The target is an anti-sigma factor antagonist from a Lentisphaerota bacterium, with the sequence: MEIITEKVGTVLKMSIKGRLVVSTTEEFKNALADAVVENQQIVLDLTEMSYIDSSGLGAMVFAQQKLSEKGGELRLAGLQPKPRIVFDITKVYRIFEIFDSVDMAIESFNSNA

The starting binder is a nanobody of 119 residues: QVQLVESGGGLVQPGGSLRLSCAASGSISSFFIVGWYRQAPGEQRESVASMVLVDSIEYADSVKGRFTISRDNAKNTVALQMNSLKPEDTAVYYCHASDFERRRLVQYWGQGTQVTVSS

The site is mostly helical. Target Gly58, Val61 and Phe62 form a nonpolar patch beneath the binder's CDR2 loop, while target Gln65, Lys66 and Glu69 offer hydrogen bonds to CDR3 and the framework. A second target segment, Arg94 to Glu97, meets CDR1 and CDR3. Every structure and effect described here comes from computational prediction, and none is measured. Each variant is made from, and compared with, the best design so far, called the parent.

## Variant 1: Ile33Phe

In the Ile33Phe variant, predicted recognition of the target is far poorer than in the parent. Ile33, in CDR1, rests against target Val61 and Gln65. With phenylalanine there, the binder cannot be placed reliably, so there are no new contacts to inspect. The ring may be too large for the space that isoleucine fills.

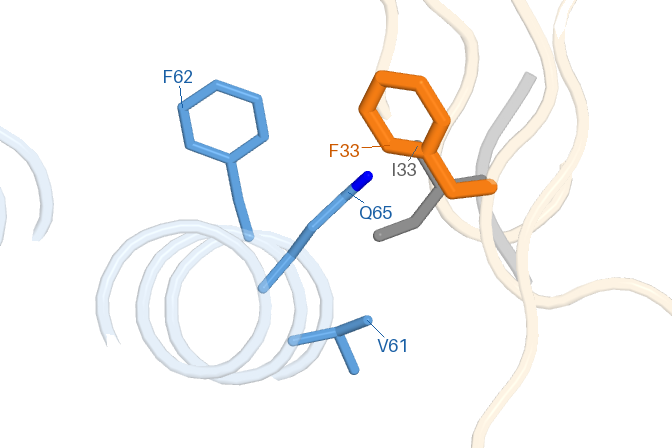
Ile33Phe beside target Val61, Phe62 and Gln65, with the old side chain gray, the new one orange and target residues blue. The close-ups each come from a single predicted structure, whose polar contacts are dashed; a bond that most other predictions lack is treated as absent in the text.

## Variant 2: Leu105Arg

For Leu105Arg, the prediction is that binding goes down. Leu105, in CDR3, lies against target Gln65 and Ser68. Arginine exchanges this packing for a salt bridge to target Glu69, and binder Tyr37 loses its hydrogen bond to target Lys66. Charge pairing apparently does not make up for the fit of leucine.

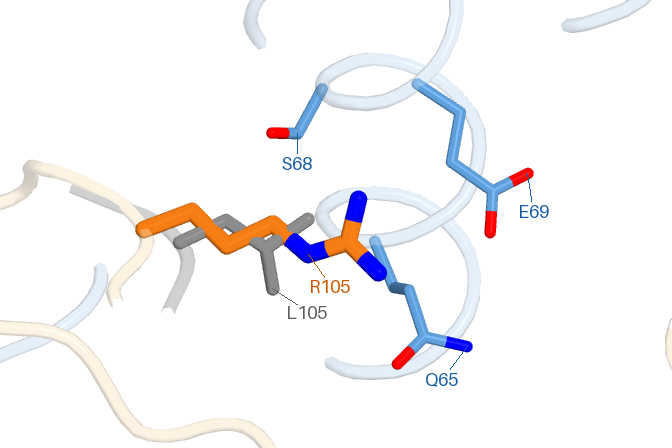
Leu105Arg with target Gln65, Ser68 and Glu69.

## Variant 3: Ser98Leu

Should Ser98Leu be made, recognition is expected to deteriorate sharply. The small hydroxyl side chain of Ser98, in CDR3, hydrogen-bonds to target Gln65. Leucine cannot make that bond and probably crowds the position, although the modelled complex is too uncertain to confirm this.

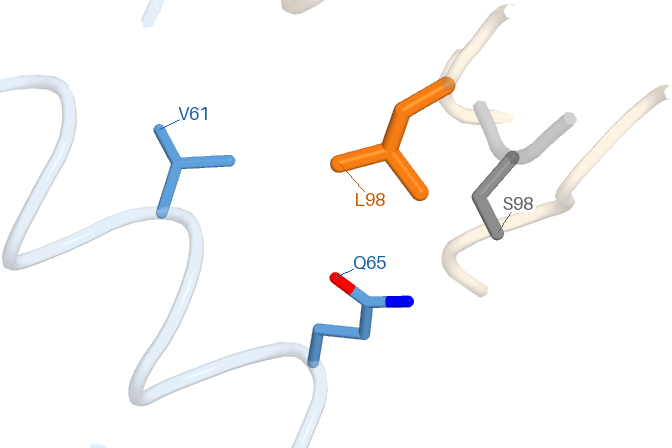
Ser98Leu with target Val61 and Gln65.

## Variant 4: Phe32Val and Ile33His

Set against the parent, the CDR1 pair Phe32Val and Ile33His is predicted to be worse. Phe32 covers target Arg94 and Ile95, whereas the smaller valine meets target Val61 and Ile95. His33 only grazes target Gln65, giving up the packing of isoleucine. Either mutation could account for the decline.

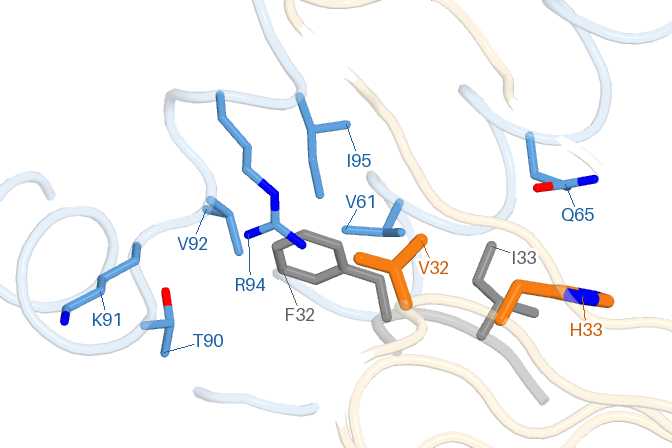
Phe32Val and Ile33His among target residues including Val61, Gln65, Arg94 and Ile95.

## Variant 5: Ile57Leu and Ser98Thr

Modelled binding by the variant with Ile57Leu and Ser98Thr resembles that of the parent. In CDR2, position 57 goes from a marginal contact with target Lys29 to a hydrogen bond made through the binder's backbone. Thr98 preserves the bond to target Gln65 and adds packing against it, suggesting that an extra methyl group is tolerated when the hydroxyl remains. Neither mutation is kept.

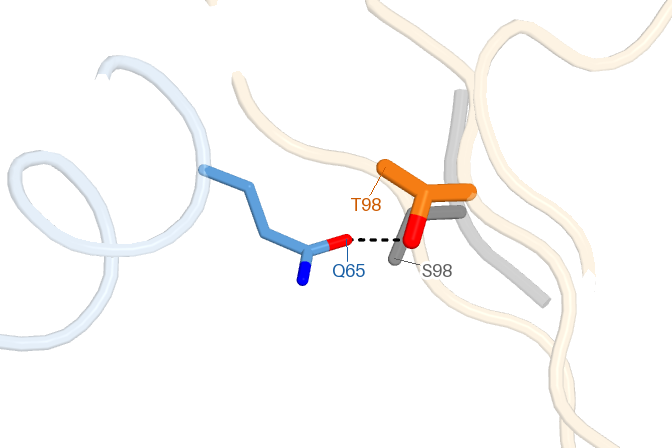
Ser98Thr beside target Gln65.

## Variant 6: Ser98Lys and Phe100Leu

The variant combining Ser98Lys and Phe100Leu is predicted to be a far worse binder than the parent. In the parent's CDR3, Ser98 bonds to target Gln65, while Phe100 sits against target Gln64 and Ile95 and bonds through its backbone to target Arg94. The variant yields no trustworthy arrangement. A long lysine may fit as poorly as leucine at position 98, but loss of the neighbouring ring could also contribute.

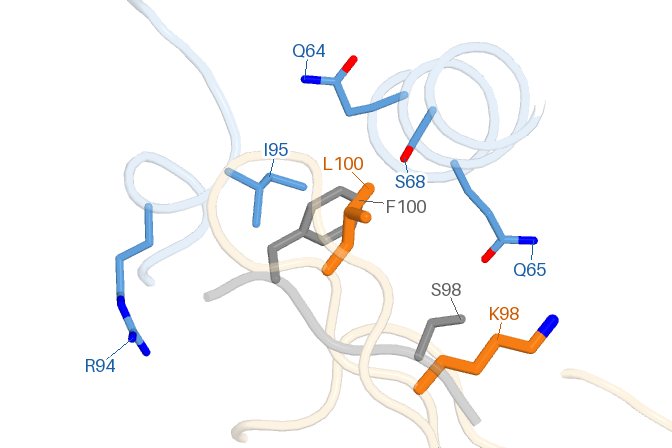
Ser98Lys and Phe100Leu with target Gln64, Gln65, Ser68, Arg94 and Ile95.

## Variant 7: Gln107Asn

In the Gln107Asn variant, computed recognition is poorer than in the parent. Gln107, in CDR3, just reaches target Gln65 and Glu69; asparagine, one methylene shorter, has no lasting contact. Hydrogen bonds from binder Tyr37 to target Lys66 and from binder Ser98 to target Gln65 also disappear. The longer amide may help to support this polar network.

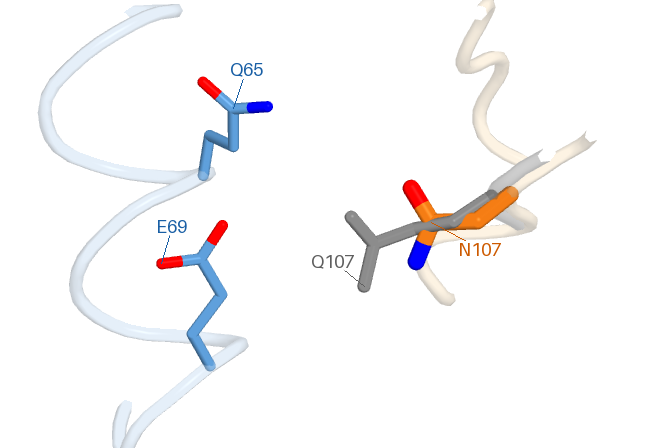
Gln107Asn with target Gln65 and Glu69.

## Variant 8: Ser30Arg

For Ser30Arg, the prediction is that binding goes up. Neither residue at this CDR1 position holds a consistent contact with the target. Binder Tyr37 gains a hydrogen bond to target Gln65, but the contacts offer no direct explanation for the effect of arginine. Ser30Arg is carried into the new parent.

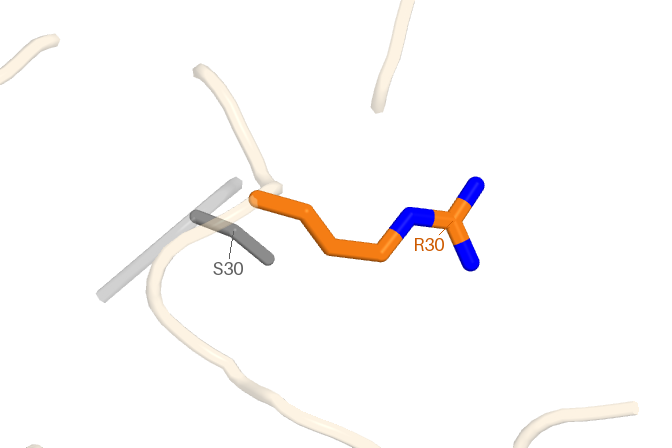
Ser30Arg, with no target residue near enough to be drawn.

## Variant 9: Val52Met and Arg103Met

Should Val52Met and Arg103Met be made together, recognition is expected to deteriorate. Val52, in CDR2, spans target Gly58, Val61 and Phe62, and methionine loses the contact with Phe62. In CDR3, Met103 still lies against target Phe96 and Glu97, but lacks arginine's packing on target Ile95 and its backbone bond to target Arg94. The salt bridge from binder Asp99 to Arg94 goes too. Both parts of the site are disturbed, so neither mutation can be singled out.

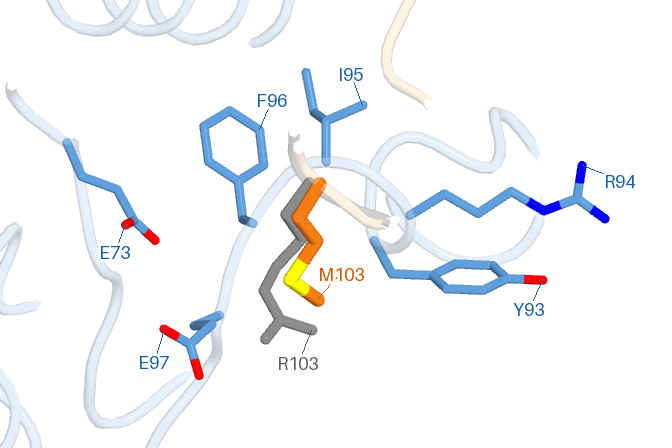
Arg103Met among target residues including Arg94, Ile95, Phe96 and Glu97.

## Variant 10: Ile33Asn

Predicted binding by the Ile33Asn variant trails that of the parent. Asparagine forms a hydrogen bond to target Gln65 but surrenders the packing against that residue and target Val61. Since the two side chains are broadly similar in size, the result suggests that nonpolar contact is worth more here than an added hydrogen bond.

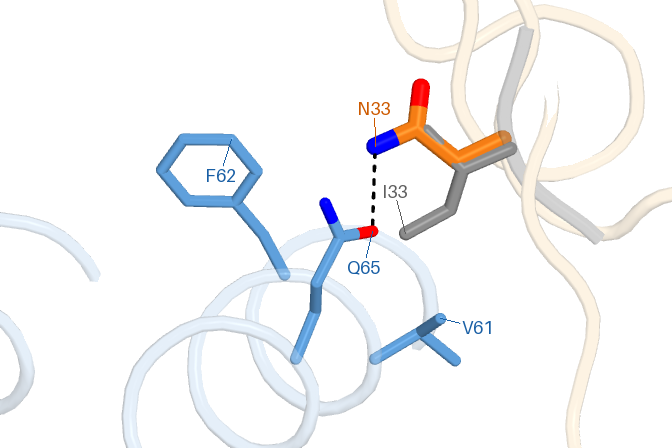
Ile33Asn with target Val61, Phe62 and Gln65.

## Variant 11: Ser56Thr

The Ser56Thr variant is computed to be about as good a binder as the parent. Ser56, in CDR2, skims target Ser54, Ser55 and Gly58. Threonine settles more firmly on Gly58, while binder Tyr37 loses its bond to target Lys66. These changes may offset each other, and serine stays.

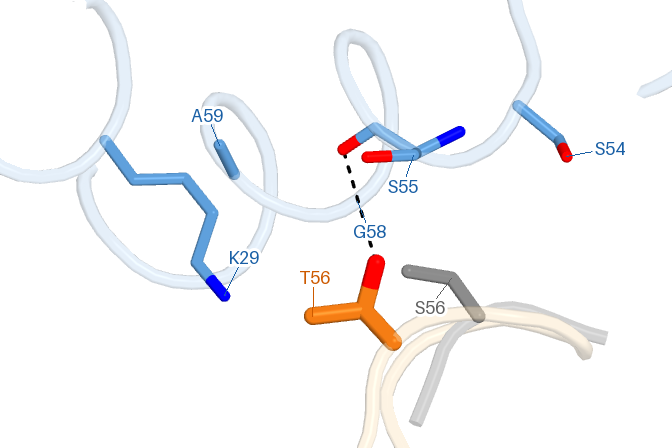
Ser56Thr near target residues including Ser54, Ser55 and Gly58.

## Variant 12: Glu58Phe

Toward this target, the Glu58Phe variant is predicted to be a better binder than the parent. Glu58, in CDR2, lies along target Lys29 and forms a salt bridge with it. Phenylalanine gives up the charge but keeps the packing, and extends over target Gly58, Ala59 and Phe62. Binder Ser56 also gains a hydrogen bond to the backbone of target Ser54.

Glycine and alanine leave room on a helix surface for a flat ring, and covering that surface plausibly outweighs a salt bridge that must compete with water. Glu58Phe joins Ser30Arg in the parent.

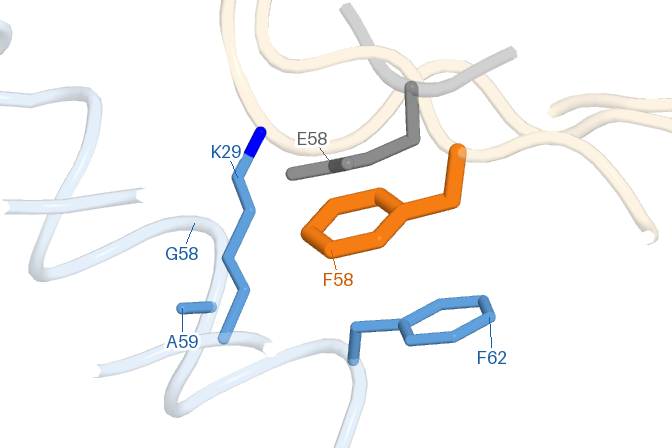
Glu58Phe with target Lys29, Gly58, Ala59 and Phe62.

## Variant 13: Leu105Phe

In the Leu105Phe variant, modelled recognition is far poorer than in the parent. The ring retains leucine's contacts with target Gln65 and Ser68 and reaches target Gln64 and Ile95 as well. However, binder Phe100 loses Gln64, and binder Arg103 loses both Ile95 and its backbone bond to target Arg94. The larger residue seems to gain its contacts by displacing its CDR3 neighbours.

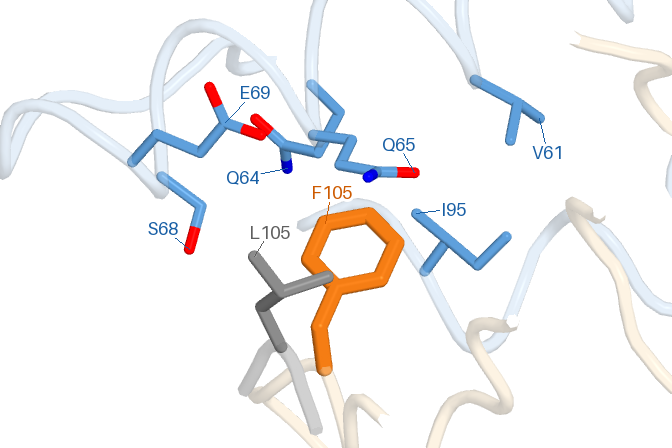
Leu105Phe among target residues including Gln64, Gln65, Ser68 and Ile95.

## Variant 14: Phe58Ile and Leu105Gly

For Phe58Ile with Leu105Gly, the prediction is that binding goes steeply down. Ile58 touches target Lys29 and Phe62 but no longer covers target Gly58 and Ala59. Gly105 makes a backbone hydrogen bond to target Ser68, yet has no side chain to replace leucine's packing. Lost nonpolar contact is the likely cause, though the share due to each mutation is unknown.

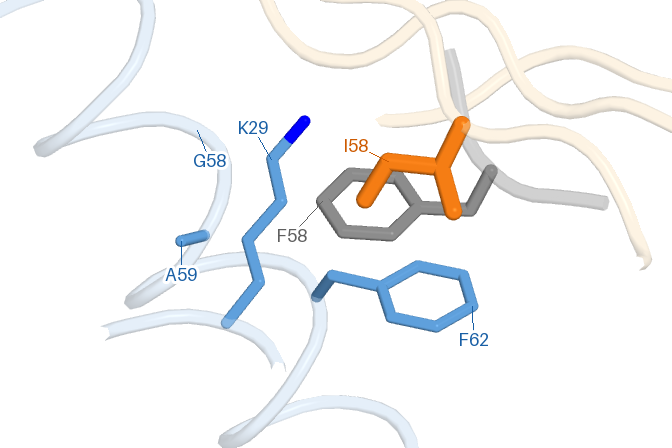
Phe58Ile with target Lys29, Gly58, Ala59 and Phe62.

## Variant 15: Ile57Thr

Should Ile57Thr be made, recognition is expected to continue essentially unaltered. Both residues merely brush target Lys29. Together with the earlier variant containing Leu57, this suggests that the side chain contributes little to the interface. The parent keeps isoleucine.

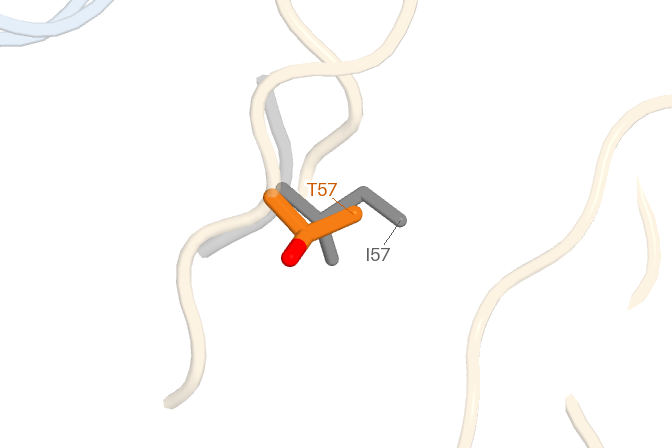
Ile57Thr, with no target residue close enough to appear.

## Variant 16: Phe58Asp

Set against the parent, Phe58Asp is predicted to be worse. Aspartate restores a salt bridge to target Lys29 but forfeits the ring's packing. Nearby, binder Ser50 and Leu53 lose contact with target Phe62 and Val61, respectively. This single mutation strengthens the inference that binder position 58 gains more from covering the helix than from pairing charges.

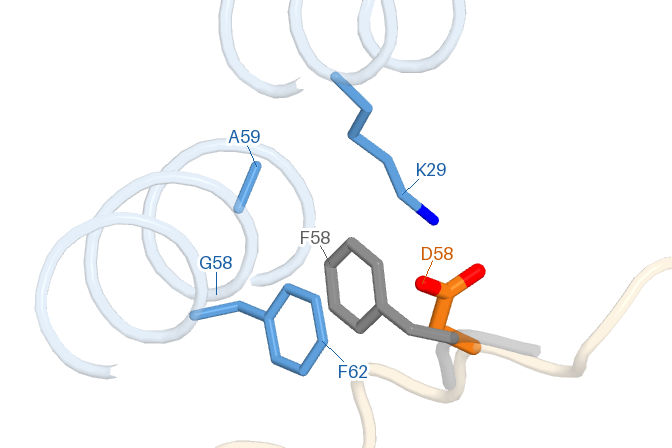
Phe58Asp with target Lys29, Gly58, Ala59 and Phe62.

## Variant 17: Ile33Thr and Ser50Gly

Computed binding by the variant with Ile33Thr and Ser50Gly falls far behind that of the parent. Thr33, like asparagine before it, trades packing for a hydrogen bond to target Gln65. In CDR2, glycine removes the contact of Ser50 with target Phe62. Farther away, binder Phe32 loses its packing on target Arg94, and binder Phe100 and Arg103 lose their backbone bonds to it. The pair may shift how the whole binder sits, but their effects cannot be separated.

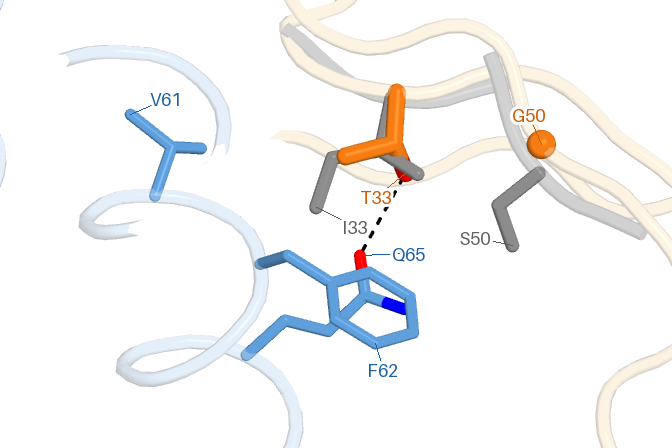
Ile33Thr and Ser50Gly with target Val61, Phe62 and Gln65.

## Variant 18: Ile28Leu and Arg103Phe

The variant combining Ile28Leu and Arg103Phe is predicted to be a better binder than the parent. Position 28, in CDR1, has no persistent target contact before or after. Phe103 preserves the backbone bond to target Arg94 and the packing on target Ile95, Phe96 and Glu97, and now lies against Arg94 too. Binder Gln107 gains a hydrogen bond to target Glu69.

A rigid ring may support this segment better than flexible arginine or methionine, although no variant isolates it from Ile28Leu. Both mutations are kept.

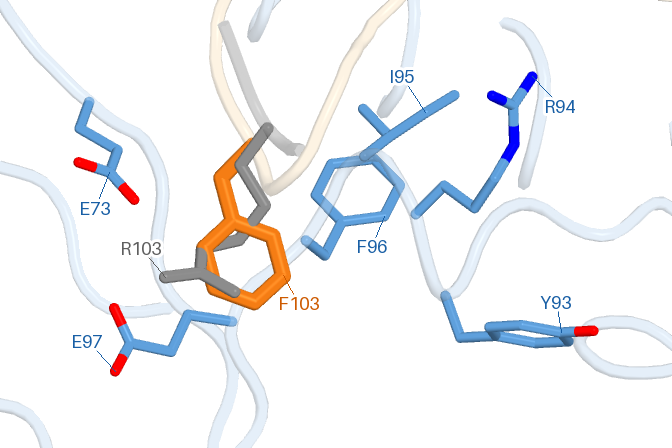
Arg103Phe among target residues including Arg94, Ile95, Phe96 and Glu97.

## The resulting design

The best design carries Ile28Leu, Ser30Arg, Glu58Phe and Arg103Phe. Its interface is modelled with confidence, and its predicted binding is far better than that of the starting nanobody.

Its sequence is: QVQLVESGGGLVQPGGSLRLSCAASGSLSRFFIVGWYRQAPGEQRESVASMVLVDSIFYADSVKGRFTISRDNAKNTVALQMNSLKPEDTAVYYCHASDFERFRLVQYWGQGTQVTVSS

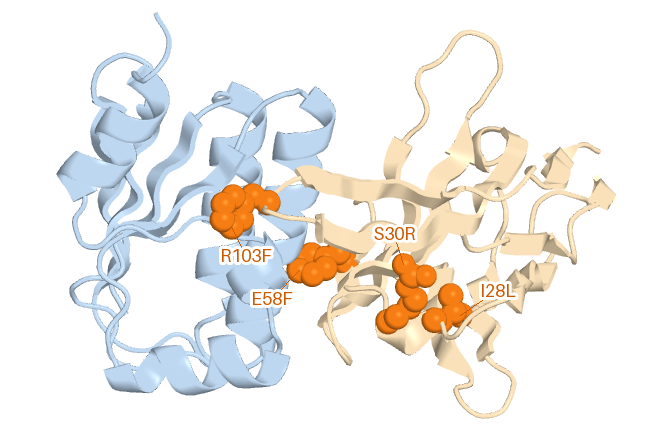
The whole final complex, with the target pale blue, the binder pale orange and side chains that differ from the start as orange spheres.

## What the target wants

The predictions favor nonpolar cover over target Gly58 to Phe62: an aromatic ring at binder position 58, isoleucine at 33, and the retained packing of Ser50, Val52 and Leu53. Around target Arg94 and Ile95, the favored design places Phe32, Phe100 and Phe103, with backbone hydrogen bonds and a salt bridge from Asp99, although those rings are tested only in paired mutations. Arg30 is also favored, for reasons that remain unclear.

Around target Gln65, the predictions favor a small hydroxyl residue at binder position 98, leucine at 105 and glutamine at 107, alongside the hydrogen bonds of binder Tyr37 and His96. They argue against much added bulk at 33, 98 or 105, and against exchanging packing for a hydrogen bond or salt bridge at 33, 58 or 105.